# Fitting a minibinder to a plant ADP-ribosyl cyclase

The surface this binder covers is a patchwork of helices, strands and loops, with both nonpolar and charged side chains. It belongs to the ADP-ribosyl cyclase/cyclic ADP-ribose hydrolase of *Escallonia rubra*.

Target sequence: MAASSSSTPPRWVYDVFLSFRGEDTRKNFVDHLYEALVARNIHTFKDDENLERGSSISPELLKAIEGSRFAIVIFSQNYASSSWCLDELVKIIECKNLGGLTTVLPVFYHVDPSDVRKQTGSFAKALEYHDRSKVSSWRQALTEAANTSGWDVKTLANG

Starting minibinder, 93 residues: MKNFEERLKKLEEKGNNRALIITKILREIVISAAAQIAEFLIEELEKQGGKNLEELKKKIEEEAEENKEKNMKKQFEVLDKIEKEIEKKEKKQ

Computed backbone of the complex, before any changes:
């Protein structure tokens, strides 16, 4: 019996959407994660070179967020230095809260989860230099994402 | 087994670069974490029908705790390999 989908929402286009700061994480973590996901036939959106295109999220990026089952957010030292990453995170959290995404999976790459949750350390510094009209929504998105349990990827060579 | 720092210090005393050893160990931990995340997602994506959000949160917490233990084990495994490679080079002299 063929399945009817005329009264149901479209299926997800991606299994996973990756949100990350490329300068911090691409070669040392995100490429490894992407390869592991793809090798296991997990359909993954990775926006390599498009994060710095302009002041607004492209329709293609928004469609990818809205069409993903999971979002993995890789927090790193300079994640909040990009207002583009922060705008993307707000959209991811909005989609989750509206029932579009199943959940957000935070990864804490070389950052303390409490610094993300409370916007201290490098996150506090980054937010001081951004457009203050958006800071409240960005803080709320960071707190909500970091309140989800996730993977803590620490480096032993900080000293 | 739990005396990781002492073993690292002995390698450093033999003239090995501590920072390079630590960098290699951290890279392997990153690769292991990526694989763990991917395998967790495979299990969750294969499920059909309704999913209890609280059950998902609990599974994520369990996986995060297992990741900590796996990272500890991985750093000793990599240190073991490094020690063997150094010993092999010493025998070729």
């Amino acid at each position: 019996m063929a399945a009817s989908s005329s009264s149901t929402p479209p299926r997800w286009v991606y299994d996973v959407f990756l949100s990350f700061r490329g300068e911090d994480t691409r070669k040392n973590f995100v490429d490894h994660l992407y390869e592991a996901l793809v090798a296991r036939n997990i359909h993954t959106f990775k926006d390599d070179e498009n994060l710095e295109r302009g002041s607004s999220i492209s329709p293609e990026l928004l469609k990818a967020i809205e069409g993903s089952r999971f979002a993995i957010v890789i927090f790193s030292q300079n994640y909040a230095s990009s207002s583009w990453c922060l705008d993307e995170l707000v959209k991811i959290i909005e989609c989750k809260n509206l029932g579009g995404l199943t959940t957000v999976l935070p990864v804490f790459y070389h950052v303390d989860p409490s610094d993300v949750r409370k916007q201290t350390g490098s996150f506090a510094k980054a937010l001081e230099y951004h457009d203050r009209s958006k800071v409240s929504s960005w803080r709320q998105a960071l707190t909500e994402a970091a309140n989800t349990s996730g993977w803590d990827v620490k480096t032993l060579a900080n000293g | 087994m739990k005396n990781f720092e002492e073993r690292l210090k002995k390698l450093e005393e033999k003239g090995n670069n501590r920072a390079l050893i630590i960098t290699k160990i951290l890279r392997e931990i990153v690769i292991s974490a990526a694989a763990q995340i991917a395998e967790f997602l495979i299990e969750e994506l294969e499920k059909q029908g309704g999913k209890n959000l609280e059950e998902l949160k609990k599974k994520i917490e369990e996986e995060a705790e297992e990741n900590k233990e796996k990272n500890m084990k991985k750093q000793f495994e990599v240190l073991d390999k490094i020690e063997k490679e150094i010993e092999k080079k010493e025998k070729k002299q």

Every structure and every effect on binding here comes from computation, not from experiment. Each trial modifies the best design so far, called the reference, and is compared with it. The first reference is the starting design, which cannot be placed reliably on the target.

## 1. Glu44Val

Binder Glu44 sits in helix 2, with no dependable contacts. Assume Glu44Val is introduced: is binding predicted to drop?

Yes, it is predicted to drop. The binder's placement stays uncertain, so contacts cannot explain why.

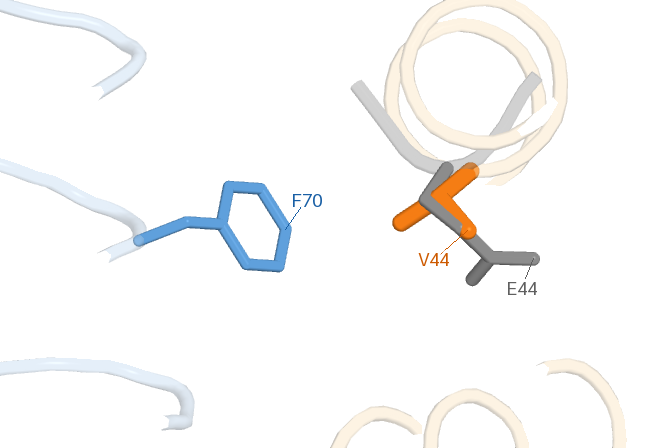
Glu44Val beside target Phe70, with the old side chain gray, the new one orange and target residues blue. Only one of the repeated predictions is pictured each time, with dashes for its possible hydrogen bonds; the text goes by what most predictions agree on, which may be fewer bonds.

## 2. Leu45Tyr

The partners of binder Leu45, next along the helix, are equally unclear. Is Leu45Tyr predicted to bind better than the reference, worse, or the same?

Worse. The larger, aromatic side chain brings no trustworthy pose to interpret.

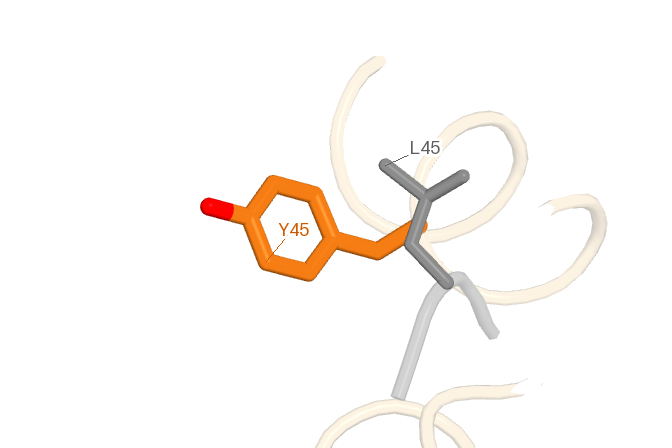
Leu45Tyr, with the old binder overlaid on the new pose and no target residue near enough to draw.

## 3. Asn71Asp

Binder Asn71, in helix 3, also has no assignable contacts. Weaker or stronger in the prediction: the binder with Asn71Asp?

Weaker. The replacement keeps the size and adds a negative charge, but without a reliable complex the cause is unknown.

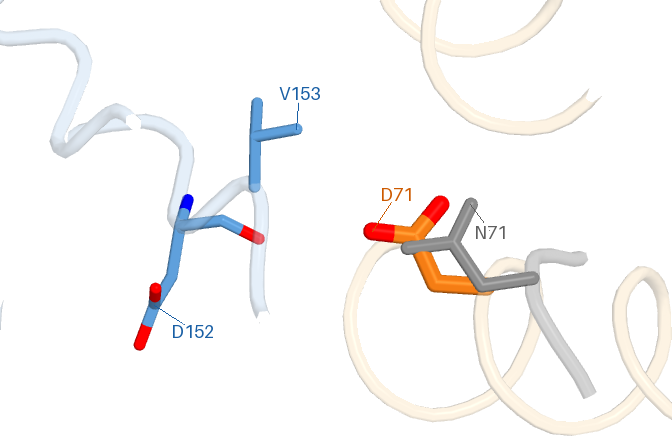
Asn71Asp with target Asp152 and Val153.

## 4. Leu45Pro/Ala64Ser

Neither binder Leu45 in helix 2 nor Ala64 in helix 3 has established partners. Is Leu45Pro/Ala64Ser predicted to be a poorer binder than the reference?

Yes, a poorer one, still with no settled pose. Proline tends to disrupt helices, though its effect cannot be separated from the serine's.

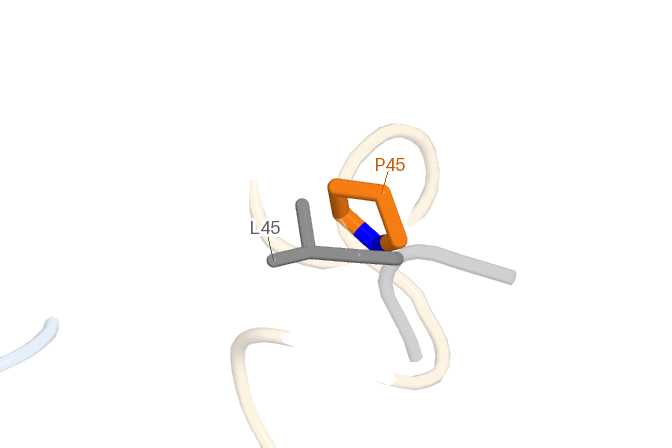
Leu45Pro, with the old binder overlaid on the new pose and no target residue within drawing range.

## 5. Leu41Tyr

What binder Leu41 touches from helix 2 is unresolved. If Leu41Tyr is introduced, is binding predicted to drop?

Yes, a drop is predicted. The placement remains too doubtful to suggest a reason.

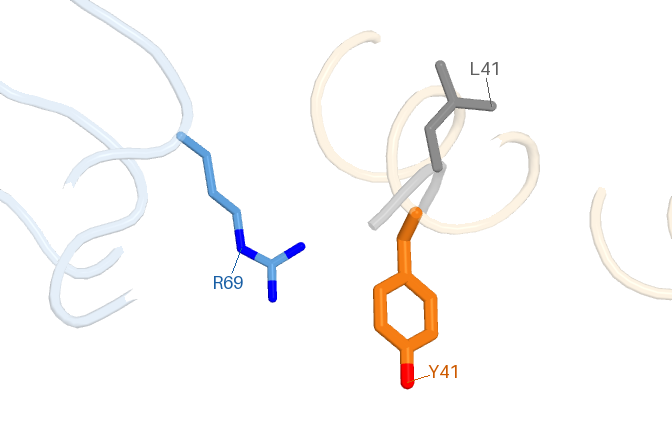
Leu41Tyr near target Arg69, with the old binder overlaid on the new pose.

## 6. Glu39Asp

Binder Glu39, in helix 2, has no defined partner. Is predicted binding better, worse, or the same with Glu39Asp?

Far better, and this variant becomes the reference. The binder now has a credible pose, in which Asp39 forms a salt bridge with target Arg40. Glutamate carries the same charge, so the advantage may lie in geometry: the shorter, less flexible aspartate could present that charge more favorably.

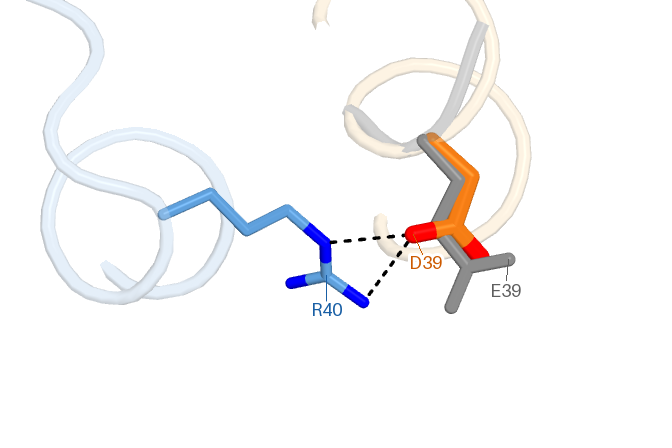
Glu39Asp with target Arg40.

## 7. Leu45Arg

Binder Leu45 now rests against target Asp15, Ile42, Arg69 and Phe70, and its backbone hydrogen-bonds to that arginine. Weaker or stronger, as modelled: the binder with Leu45Arg?

Weaker. Arg45 makes a salt bridge with target Asp15 and a hydrogen bond to the backbone of target Asn41, but the pose shifts, and binder Phe40, Leu41 and Asn71 lose interactions with target Leu105, Val16 and Asp152, respectively. The new polar bonds apparently do not repay the lost packing.

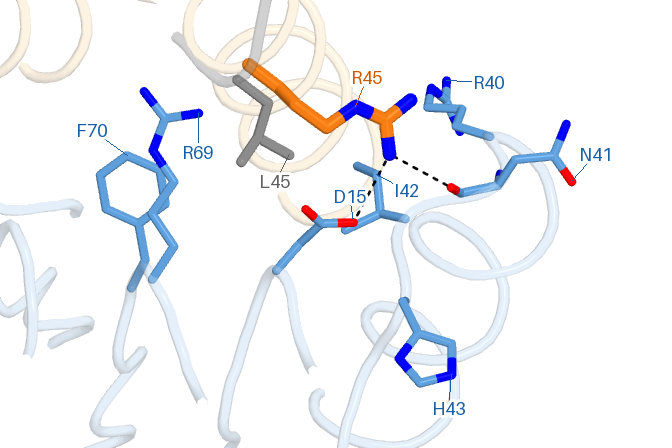
Leu45Arg among target residues including Asp15, Asn41, Ile42, Arg69 and Phe70.

## 8. Glu44Leu

Binder Glu44 only grazes target Arg69 and Phe70. Is Glu44Leu expected to be a poorer binder than the reference?

No, it is predicted to be a better one, and it is carried forward. Leu44 packs against target Phe70, and binder Ala33 meets target Val153, although binder Phe40 leaves target Leu105 and binder Leu45 loses its backbone hydrogen bond. A nonpolar side chain probably suits the aromatic ring. Valine, also nonpolar, did not help, but it is shorter and was tried before the pose settled.

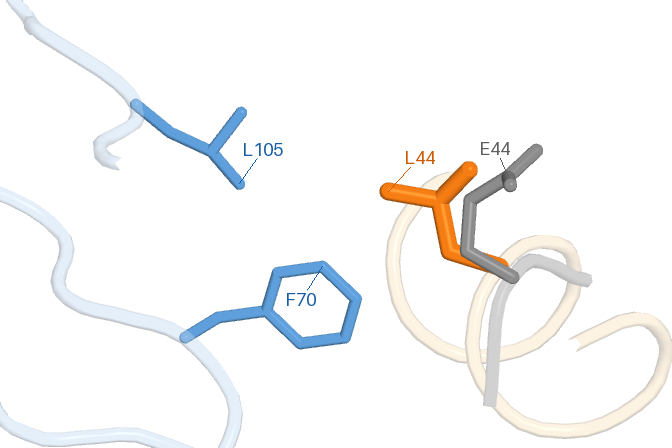
Glu44Leu with target Phe70 and Leu105.

## 9. Leu41Ile

Binder Leu41 lies against target Val16, Phe70 and Leu105. Assume Leu41Ile is introduced: is binding predicted to drop?

No, it is predicted to rise, giving a new reference. Ile41 keeps target Val16 and Phe70 and trades Leu105 for target Ile42 and Ile72. Binder Leu45 slips off target Ile42, and binder Asn71 loses its hydrogen bond to the backbone of target Asp152. Since leucine and isoleucine are isomers, the gain likely reflects how the branching fits this hydrophobic patch.

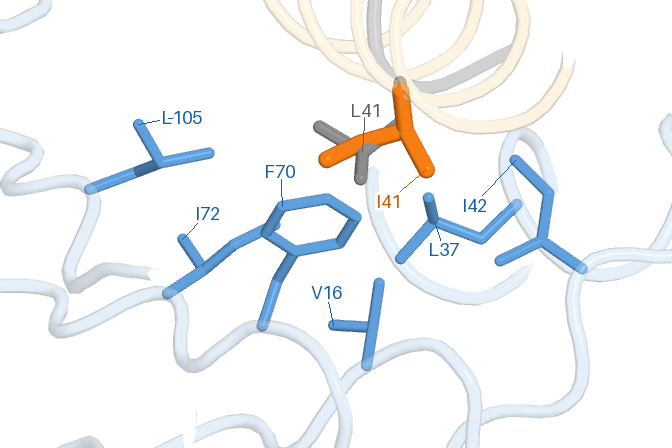
Leu41Ile among target Val16, Leu37, Ile42, Phe70, Ile72 and Leu105.

## 10. Gln48Asp/Asn67Ser

Binder Gln48, in a loop, leans on target Arg69, while binder Asn67, in helix 3, packs against and hydrogen-bonds to target Trp151. Is Gln48Asp/Asn67Ser predicted to bind better, worse, or the same?

Better, and both replacements are kept. Yet Asp48 has no consistent target contact, and Ser67 only brushes Trp151. Hydrogen bonds appear elsewhere: the backbone of binder Gly49 with target Arg69, binder Glu63 with target Trp151, and binder Asn71 with the backbone of target Asp152. Smaller side chains may let these neighbors settle, but neither replacement can be credited alone.

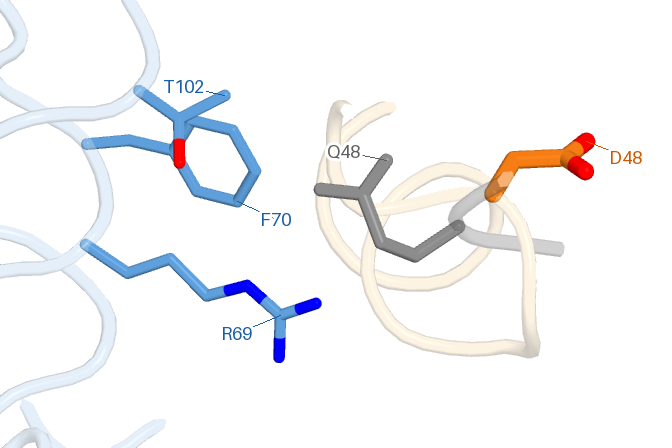
Gln48Asp with target Arg69, Phe70 and Thr102.

## 11. Ala38Arg

Binder Ala38, in helix 2, nestles against target Ala36, Leu37 and Arg40. Weaker or stronger, by prediction: the binder with Ala38Arg?

Much weaker. Arg38 touches the same residues but brings a positive charge close to target Arg40, and the salt bridge from binder Asp39 disappears. Among other changes, the hydrogen bond from binder Gly49 also goes. Repulsion and crowding are the likely causes.

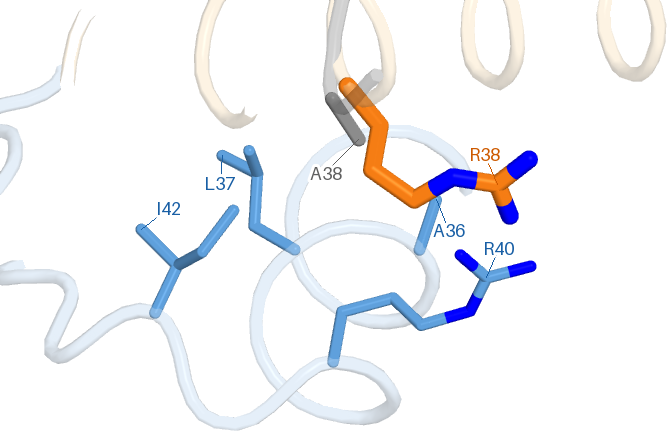
Ala38Arg with target Ala36, Leu37, Arg40 and Ile42.

## 12. Ile37Trp

Binder Ile37, in helix 2, contacts target Leu33 and Trp151. Is Ile37Trp predicted to be a poorer binder than the reference?

Yes, a far poorer one. Trp37 reaches target Phe29, Val107, Trp151 and Val153 but gives up Leu33. Binder Ile41 exchanges target Val16 for Leu37, and binder Glu63 loses its hydrogen bond to target Trp151. The bulky ring seems to win its contacts at the expense of the surrounding fit.

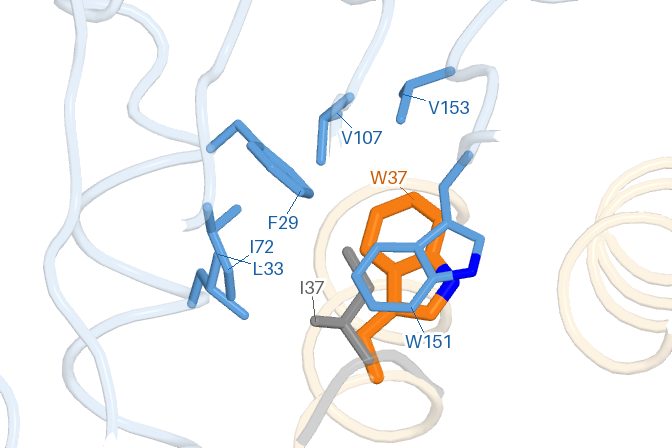
Ile37Trp among target Phe29, Leu33, Ile72, Val107, Trp151 and Val153.

## 13. Leu26Asp

Binder Leu26, earlier in helix 2, rests on target loop residues His110 and Thr155. Suppose Leu26Asp is introduced: is binding predicted to drop?

No, it is predicted to stay about level, and the reference stands. Asp26 keeps target Thr155 but not His110, and binder Gly49 loses its hydrogen bond. Tolerance of a charge suggests that the leucine's packing contributes little.

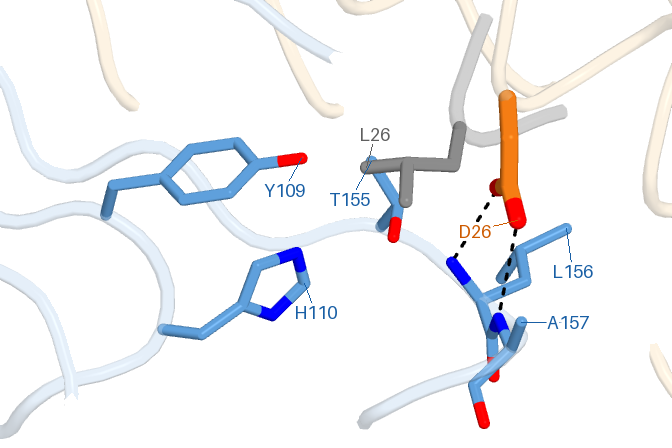
Leu26Asp with target Tyr109, His110, Thr155, Leu156 and Ala157.

## 14. Leu26Phe

Binder Leu26 again starts against target His110 and Thr155. Is predicted binding better, worse, or the same with Leu26Phe?

About the same, so leucine stays. Phe26 spreads across target Tyr109, His110, Val153, Lys154 and Thr155, and binder Gln75 gains a hydrogen bond to the backbone of target Lys154. Wider contact brings no clear benefit, which again points to a permissive position.

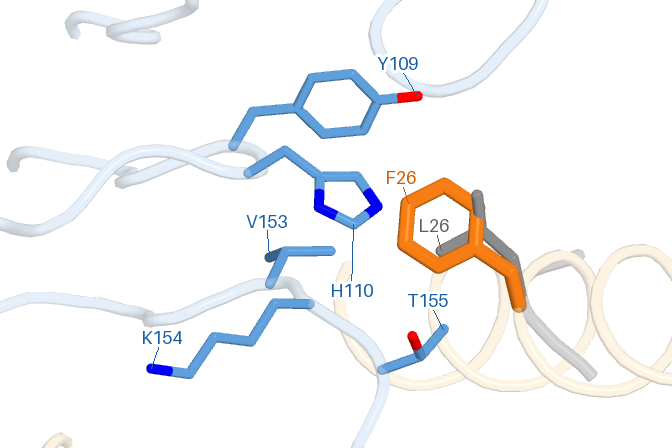
Leu26Phe with target Tyr109, His110, Val153, Lys154 and Thr155.

## 15. Glu5Lys

Binder Glu5, in helix 1, scarcely reaches target Ala157. Weaker or stronger, as computed: the binder with Glu5Lys?

Neither, and it is not retained. Lys5 lies against target Gly159 and hydrogen-bonds to its backbone. Binder Gln75 gains hydrogen bonds, while binder Leu26 and Ile31 lose packing on target Thr155 and His32, respectively. These changes may cancel, or the end of the target chain may offer little grip.

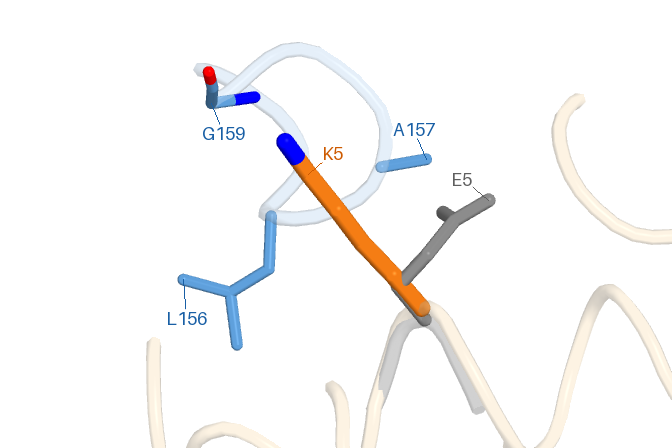
Glu5Lys with target Leu156, Ala157 and Gly159.

## 16. Ile42Thr

Binder Ile42, in helix 2, packs against target Arg40 and the target's own Ile42. Is Ile42Thr predicted to be a poorer binder than the reference?

No, a roughly equivalent one, and the reference is unchanged. Thr42 only skims both residues. Binder Leu45 trades target Phe70 for target Ile42, and binder Ile41 loses target Ile72. Close packing at binder position 42 appears dispensable.

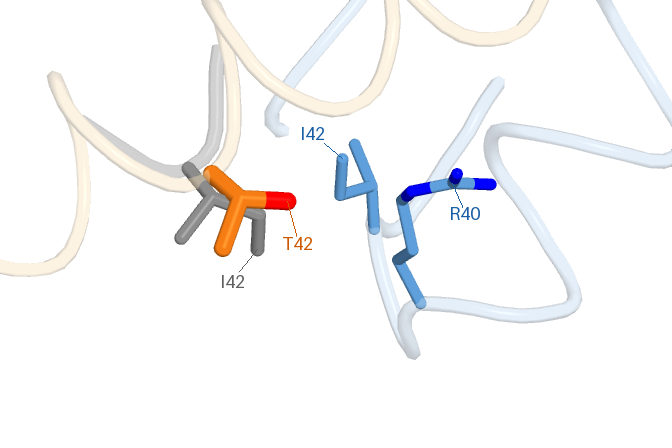
Binder Ile42Thr with target Arg40 and Ile42.

## What this target wants from a binder

The best design comes from trial 10 and carries Glu39Asp/Leu41Ile/Glu44Leu/Gln48Asp/Asn67Ser. It is predicted to bind far better than the start, with a confidently modelled interface.

Final sequence: MKNFEERLKKLEEKGNNRALIITKILREIVISAAAQIADFIIELLEKDGGKNLEELKKKIEEEAEESKEKNMKKQFEVLDKIEKEIEKKEKKQ

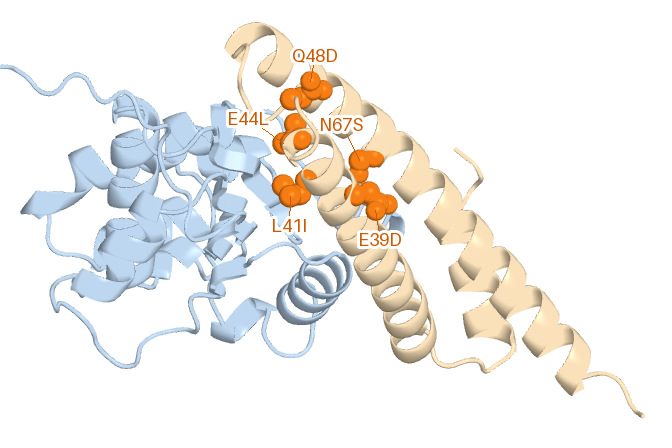
The final complex, with the target pale blue, the binder pale orange and side chains that differ from the start as orange spheres.

The predictions favor a largely nonpolar face on binder helix 2, with an aspartate at position 39 to pair with target Arg40. Along that face they prefer isoleucine at 37 against target Leu33 and Trp151, a small alanine at 38, isoleucine at 41 against target Val16, Ile42 and Ile72, and leucines at 44 and 45 around target Phe70.

Binder helix 3 adds packing and hydrogen bonds, notably from Glu63 to target Trp151 and from Asn71 and Gln75 to the target backbone. Binder Asp48 and Ser67 are favored as a pair, while positions 5, 26 and 42 tolerate the replacements tried.

The predictions argue against a large positive side chain at binder position 38, tryptophan's bulk at 37, and trading Leu45's packing for a salt bridge. They favor side chains that fit this surface while leaving the main interactions of their neighbors intact.